User: A tryptophan on a strand, just ahead of an acidic loop, stands out at this site on an MmcQ/YjbR family DNA-binding protein. How does the starting nanobody meet it?

Target: MATTWADVDELAGRLPGAEARVAHEGSPAWHAGRHTFARLRWDDDGRELVQVWTGEMDTEPALADRRDTFVRIDTFRYRVTMWARLDRLDRSELAELLLESYDIRGGRRRRGTTGLDDLLR

Starting nanobody: QVQLVESGGGLVQAGGSLRLSCAASGRTSGIVNTAWFRQAPGKEREFVAAVLRSGYTYYADSVKGRFTISRDNAKNTVFLQMNSLKPEDTAVYYCAALDPPRGGDFPPENYYWGQGTQVTVSS

Predicted complex (target, then binder):
């Protein structure tokens, strides 16, 4: 099943201490404390994309396999984020991306034993 | 290239309702994500509500529960239903087509903006 930003809200909202915010410019995001871990983007056709932080293991070979889903952000300052088309993810994939990004952005200390199974319940 | 025309503003007493429209014309292909912003005198422009291609909607906290954004896909028109209006809602309301950012954040100068419509809520 394709996902939308509503699925991001549902899954991210289950992460301890996660807070939804809307930037002054109108972009919604999810925060772990002061750090963003998921941010809404869109492509030229207006399709929803989620921007997430990823580990170095999400490098070029993985992106090459799924370039219709994942967009490399070479010009982005950190090179550790990517944008994923929400309409090309299922909920399980989205939950994995959100949990990893949350952990990278400092949420790991907050989540205790909350894991993927808790997000997908 | 994209032209956005707001309408439906006016004067209304506190507690009243108004419905704003944002009609898009010109080269609107692929531009479906739409938001409303507002600017009161002496204040910075602020986000009000948005509707995305998927139909997902979201709102500023100050208007949640009172305002409803919707889209008529057939007419390429977005509406903002404003209920339970307060004097604090007095502002020029702008619609914006949320064009994709290039290599960065959502710089609002890259959006396509309408000319604005005045909403005045008297006490």
């Amino acid at each position: 099943m394709a996902t939308t930003w509503a699925d991001v809200d549902e899954l991210a909202g289950r992460l301890p201490g996660a807070e939804a915010r809307v930037a002054h410019e109108g972009s919604p995001a999810w925060h772990a404390g002061r750090h963003t871990f998921a941010r809404l983007r869109w492509d030229d056709d207006g399709r929803e994309l989620v921007q997430v932080w990823t580990g170095e293991m999400d490098t070029e070979p993985a992106l090459a396999d799924r370039r219709d889903t994942f967009v490399r952000i070479d010009t982005f300052r950190y090179r550790v984020t990517m944008w994923a088309r929400l309409d090309r993810l299922d909920r399980s994939e989205l939950a994995e991306l959100l949990l990893e990004s949350y952990d990278i952005r400092g949420g790991r200390r907050r989540r205790g034993t909350t894991g993927l199974d808790d997000l997908l319940r | 290239q994209v032209q956005l025309v707001e309408s439906g503003g006016g004067l209304v007493q506190a507690g009243g309702s108004l419905r704003l429209s944002c009609a898009a014309s010109g080269r609107t292909s692929g531009i479906v994500n739409t938001a409303w912003f507002r600017q009161a005198p002496g204040k910075e422009r602020e986000f009000v509500a948005a509707v995305l291609r998927s139909g997902y909607t979201y709102y500023a906290d100050s208007v949640k529960g009172r305002f409803t954004i919707s889209r008529d896909n057939a007419k390429n028109t977005v509406f903002l239903q404003m209920n339970s209006l307060k004097p604090e809602d007095t502002a020029v309301y702008y619609c914006a087509a949320l064009d994709p950012p290039r290599g960065g954040d959502f710089p609002p100068e890259n959006y396509y903006w309408g000319q604005g419509t005045q909403v005045t809520v008297s006490s």

Model: Every structure and outcome here is a model's prediction rather than an experimental finding. Numbering runs sequentially along each chain, without an antibody scheme. The binder's CDR3 lies against that tryptophan, target Trp42, while CDR2 reaches the target helix bearing Trp5, Ala6 and Asp9.

User: Binder Tyr56 rests on those helix residues and hydrogen-bonds to Asp9, while Gly103 in CDR3 has no steady contact. Is Y56F/G103S harmful or helpful to the complex?

Model: Very harmful, by the prediction, so the starting nanobody remains the working design. The variant cannot be placed reliably on the target. Phenylalanine lacks the hydroxyl that bonds to target Asp9, a plausible cause, though G103S may contribute.

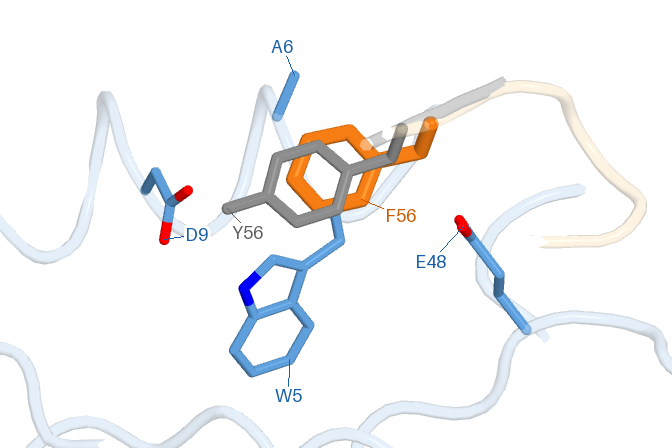
Y56F beside target Trp5, Ala6, Asp9 and Glu48, with the old side chain gray, the new one orange and target residues blue. These views use one predicted model apiece and draw its polar contacts as dashes; the description keeps to bonds found in a majority of the models.

User: In CDR3, Pro101 touches target Arg41 and Trp83, and Pro108 touches target Glu25. I need something at least as good as the working design. Does P101S/P108E clear that bar?

Model: Yes, it is predicted to surpass it and becomes the working design. Ser101 only grazes target Asp44, and Glu108 target Glu25, but the binder shifts. Its Val32 now meets target Trp42 and Gly46, its Leu52 trades target Glu48 for Trp42, and its Arg53 loses a hydrogen bond to the target Asp45 backbone and packing against Gly46. Better coverage of Trp42 may explain the gain, which cannot be assigned to either replacement alone.

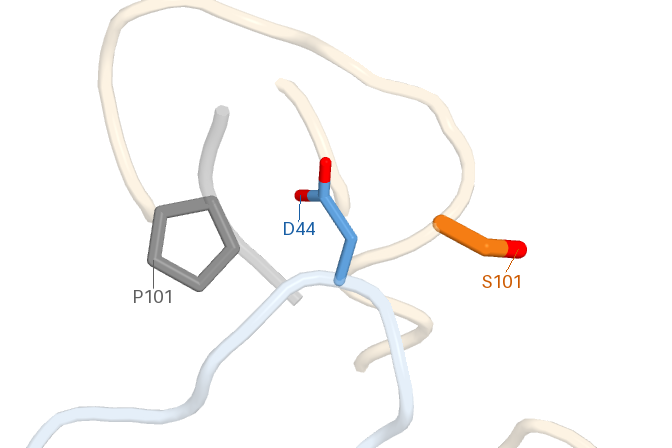
P101S near target Asp44, with the old binder laid onto the new pose.

User: Tyr58 in CDR2 lies against target Val22 and Pro28 and hydrogen-bonds to the Gly26 backbone. Pro100 in CDR3 touches target Trp42. Would you expect Y58H/P100A to destabilise the complex?

Model: Yes, likely severely, so it is dropped. No dependable arrangement emerges. Both side chains shrink, perhaps loosening separate parts of the interface.

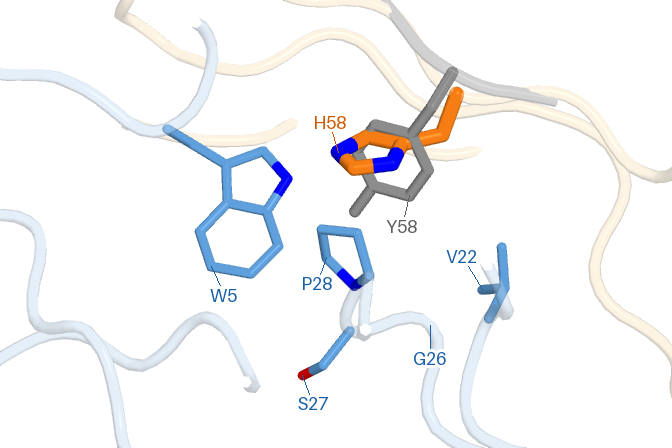
Y58H laid onto the earlier pose, near target Val22, Gly26 and Pro28.

User: Binder Tyr56 still sits on the target helix, bonded to Asp9, and nearby binder Tyr59 brushes target Val22. Does Y56N/Y59L help or harm?

Model: It is predicted to do great harm, and the working design stays. Its placement is uncertain. Asparagine is probably too short to reproduce tyrosine's packing and hydrogen bond, although Y59L could share the blame.

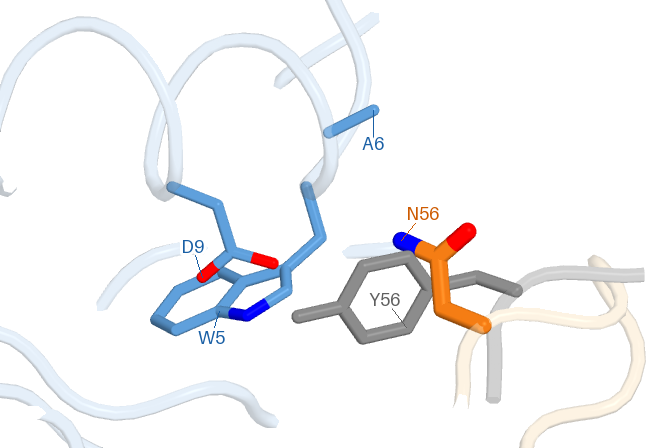
Y56N beside target Trp5, Ala6 and Asp9.

User: Y58G/Y111F changes binder Tyr58, against target Val22, Gly26 and Pro28, and CDR3's Tyr111, which hydrogen-bonds to the target Glu25 backbone. Does it at least match the working design?

Model: No, it falls far short in the prediction and is set aside, with no trustworthy pose. Removing the ring at 58 and the hydroxyl at 111 presumably weakens the hold on the target's Glu25 region.

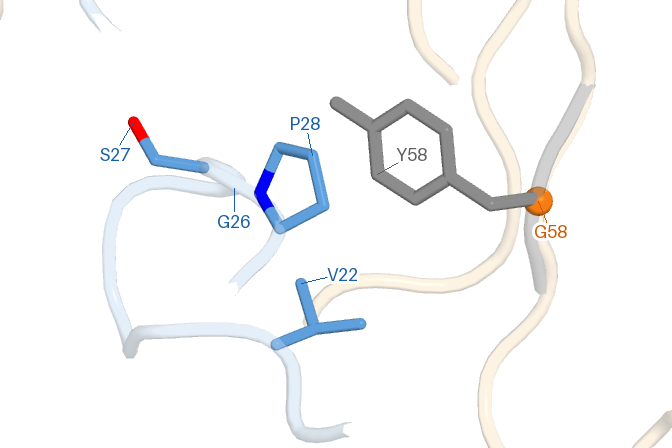
Y58G laid onto the earlier pose, near target Val22, Gly26, Ser27 and Pro28.

User: In CDR1, Gly30 has no steady partner and Asn33 now only skims target Trp42. Would G30S/N33V destabilise the complex?

Model: No, the complex is likely stabilised, and both replacements are carried forward. Val33 settles against target Trp42, while Ser30 makes no lasting contact. Binder Leu52 loses Trp42, and binder Glu108 lies near the similarly charged target Glu25. A small hydrophobic side chain against the indole ring is the likelier benefit, though N33V is not tested alone.

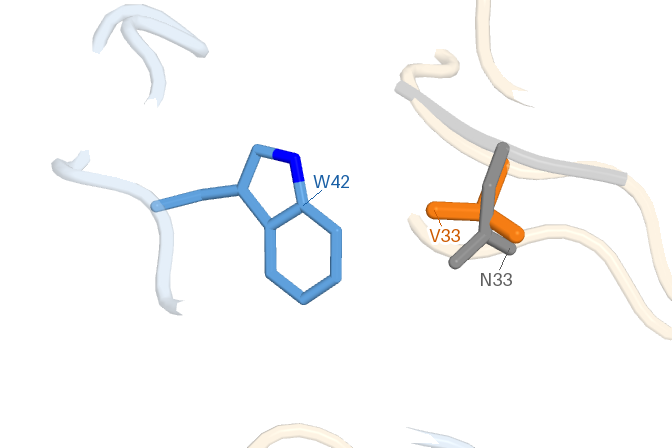
N33V beside target Trp42.

User: In CDR3, Ser101 grazes target Asp44, and Pro107 leans on target Glu25 and Arg41. Is S101Y/P107Y helpful or harmful?

Model: Strongly harmful as modelled, so neither is kept. Tyr101 still only grazes Asp44. Tyr107 keeps proline's partners and adds target Ser27 and Trp42, and binder Leu52 regains Trp42. These added contacts do not explain the loss.

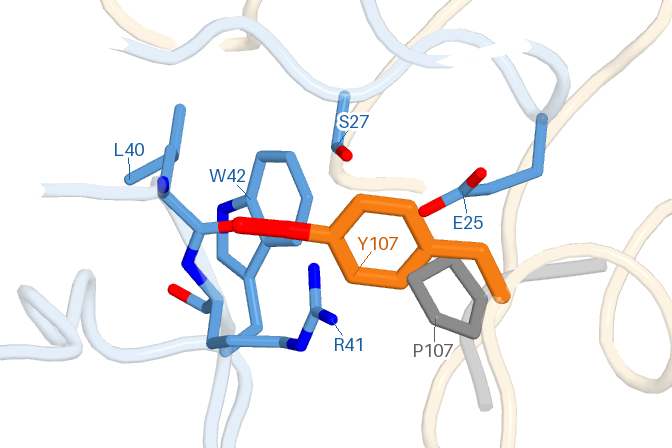
P107Y among target Glu25, Ser27, Arg41 and Trp42.

User: Ser54 in CDR2 lightly touches target Glu48. Is S54D at least as good as the working design?

Model: No, it is predicted to be far worse and is discarded. There is no reliable pose to inspect, but aspartate would put negative charge beside target Glu48, so repulsion is a reasonable inference.

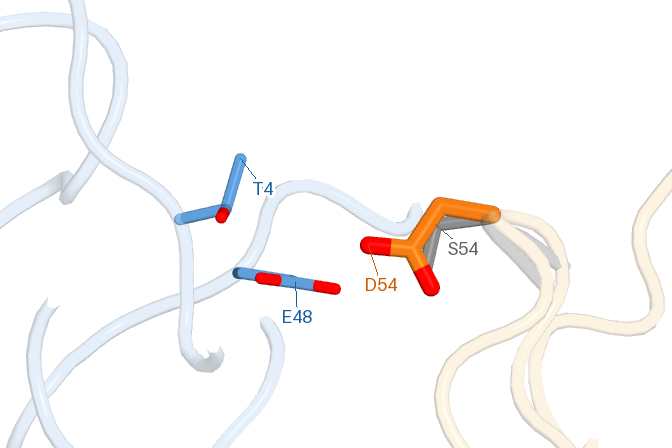
S54D laid onto the earlier pose, near target Thr4 and Glu48.

User: Back to binder Pro107, against target Glu25 and Arg41. Would you expect P107S to destabilise the complex?

Model: No, it likely stabilises it, and this becomes the working design. Ser107 has no steady target contact itself. However, binder Gly104 gains a backbone-to-backbone hydrogen bond with target Trp42, binder Leu52 returns to Trp42, and binder Pro100 reaches target Gly46. Binder Leu98 leaves Trp42, and binder Glu108 parts from target Glu25. Serine may let CDR3 rearrange, pairing with the target strand and easing charge repulsion, in a way that rigid proline and bulky tyrosine do not.

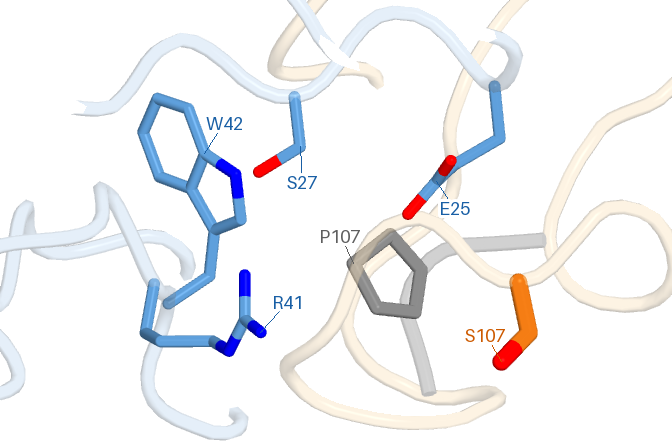
P107S near target Glu25, Ser27, Arg41 and Trp42.

User: Binder Tyr58 still covers target Val22 and Pro28 and bonds to the Gly26 backbone. Does Y58R harm or help?

Model: The computed harm is large, so tyrosine stays. The model finds no convincing placement. This lone replacement implicates position 58 directly: flexible, charged arginine probably cannot stand in for a flat ring on that nonpolar patch.

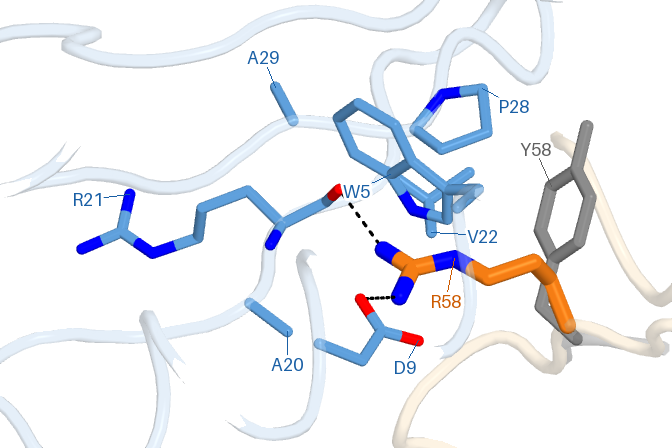
Y58R near target Trp5, Asp9, Val22 and Pro28.

User: T34S/Y58N replaces the same tyrosine along with CDR1's Thr34, which has no regular target contact. Does it meet the working design's standard?

Model: No, it is predicted to fall far below and is not adopted. Ser34 stays out of contact. Asn58 keeps target Val22 and the Gly26 hydrogen bond but loses Pro28. Binder Tyr56 trades target Ala6 for Pro28, and binder Gly104 loses its bond to target Trp42. The hydrogen bond at 58 seems insufficient without the ring, though T34S may also matter.

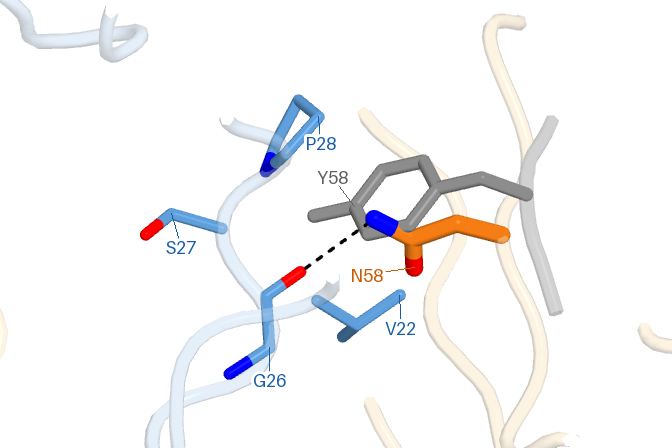
Y58N beside target Val22, Gly26, Ser27 and Pro28.

User: Val32 in CDR1 contacts target Trp42 and Gly46, and binder Tyr111 bonds to the target Glu25 backbone. Would V32A/Y111M make the complex less stable?

Model: Yes, much less stable in the model, so the working design stands. Ala32 keeps Trp42 but loses Gly46, and Met111 has no steady partner. Binder Leu52 and Pro100 also leave Trp42, although binder Leu98 returns to it. Thinner packing there, the missing hydrogen bond, or both could be responsible.

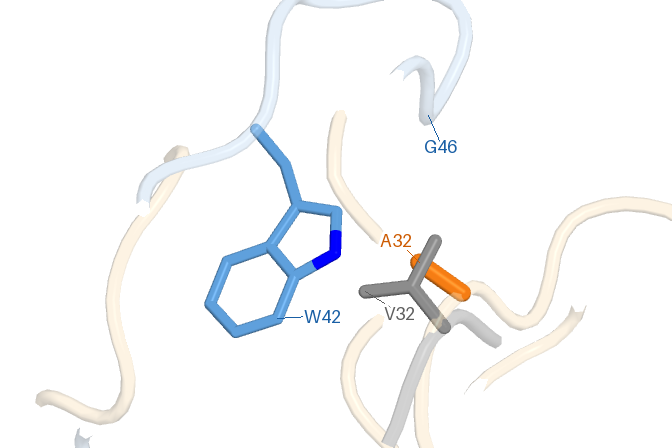
V32A beside target Trp42 and Gly46.

User: Asp105 in CDR3 lies against target Arg41. Is D105L harmful or helpful?

Model: Harmful, though the predicted loss is milder than the other setbacks, and aspartate is retained. Leu105 keeps Arg41 and adds target Trp83. That packing probably fails to repay the loss of negative charge beside arginine.

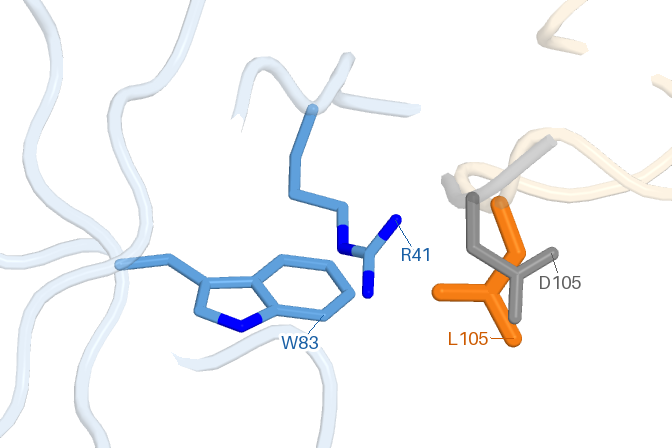
D105L beside target Arg41 and Trp83.

User: Leu52 in CDR2 nestles against target Leu40 and Trp42. Does L52R clear the bar set by the working design?

Model: No, it is predicted to miss by a wide margin, so leucine stays. Arg52 merely brushes target Trp5 and Pro28, while binder Tyr56 loses target Trp5, Ala6 and its hydrogen bond to Asp9. A long, charged side chain seems to suit this hydrophobic spot poorly and to unsettle its neighbours.

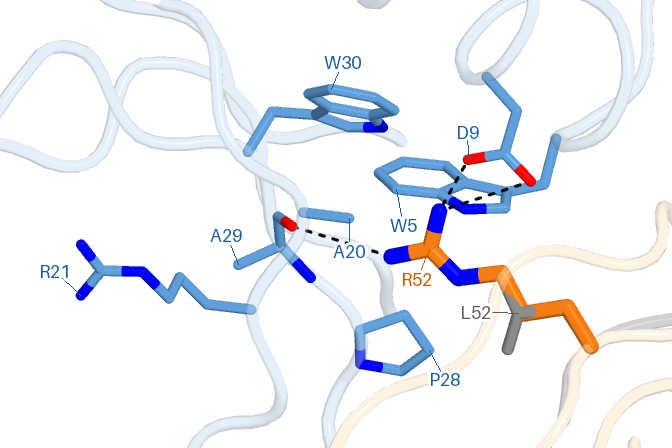
L52R near target Trp5, Asp9 and Pro28, with the old binder laid onto the new pose.

User: Binder Val33 rests on target Trp42, and binder Ser101 skims target Asp44. Would you expect V33Y/S101A to destabilise the complex?

Model: Yes, substantial destabilisation is expected, and it is not kept. Ala101 still skims Asp44. Tyr33 retains Trp42 and hydrogen-bonds to the target Gly26 backbone, while binder Tyr58 loses that bond and bonds to target Trp5 and Asp9 instead. Binder Phe106 loses target Leu40. The larger residue may displace Tyr58, though an effect of S101A cannot be excluded.

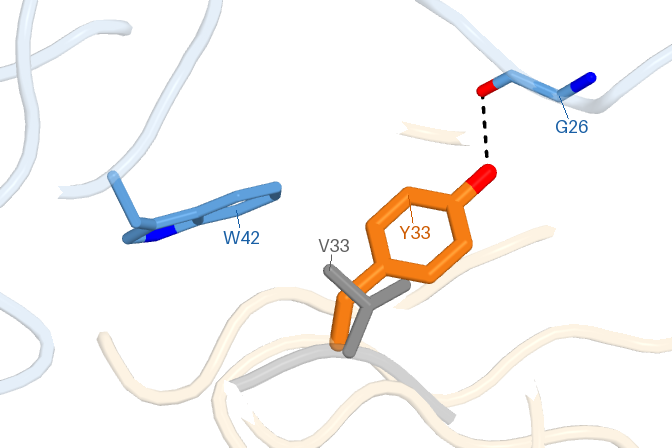
V33Y beside target Gly26 and Trp42.

User: Which design is best overall?

Model: The one carrying G30S/N33V/P101S/P107S/P108E. It is predicted to be far better than the start, with a confidently modelled interface.

Its sequence: QVQLVESGGGLVQAGGSLRLSCAASGRTSSIVVTAWFRQAPGKEREFVAAVLRSGYTYYADSVKGRFTISRDNAKNTVFLQMNSLKPEDTAVYYCAALDPSRGGDFSEENYYWGQGTQVTVSS

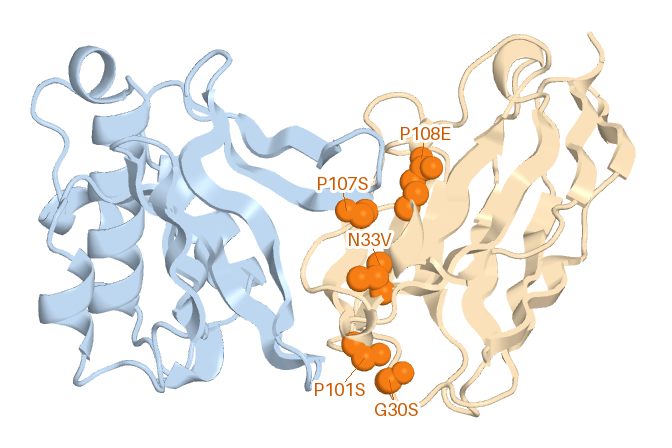
The final complex, with the target pale blue, the binder pale orange and side chains that differ from the start as orange spheres.

User: What does this target want from a binder?

Model: The predictions favor hydrophobic cover around target Trp42, supplied by binder Val32, Val33, Leu52, Pro100 and Phe106. They also favor a small serine at binder position 107, which appears to let Gly104 bond to the Trp42 backbone.

Elsewhere they favor keeping the binder's tyrosines: Tyr56 on the target helix at Asp9, Tyr58 across target Val22, Gly26 and Pro28, and Tyr111 at target Glu25. The case is firmest for Tyr58, since the others change only in pairs. Framework Phe37 and Phe47 also touch this region but are untested.

On the binder, the predictions favor aspartate at 105 beside target Arg41, and argue against aspartate at 54 beside target Glu48, arginine at 52 or 58, and probably bulky rings at 33 or 107, even where they add contacts.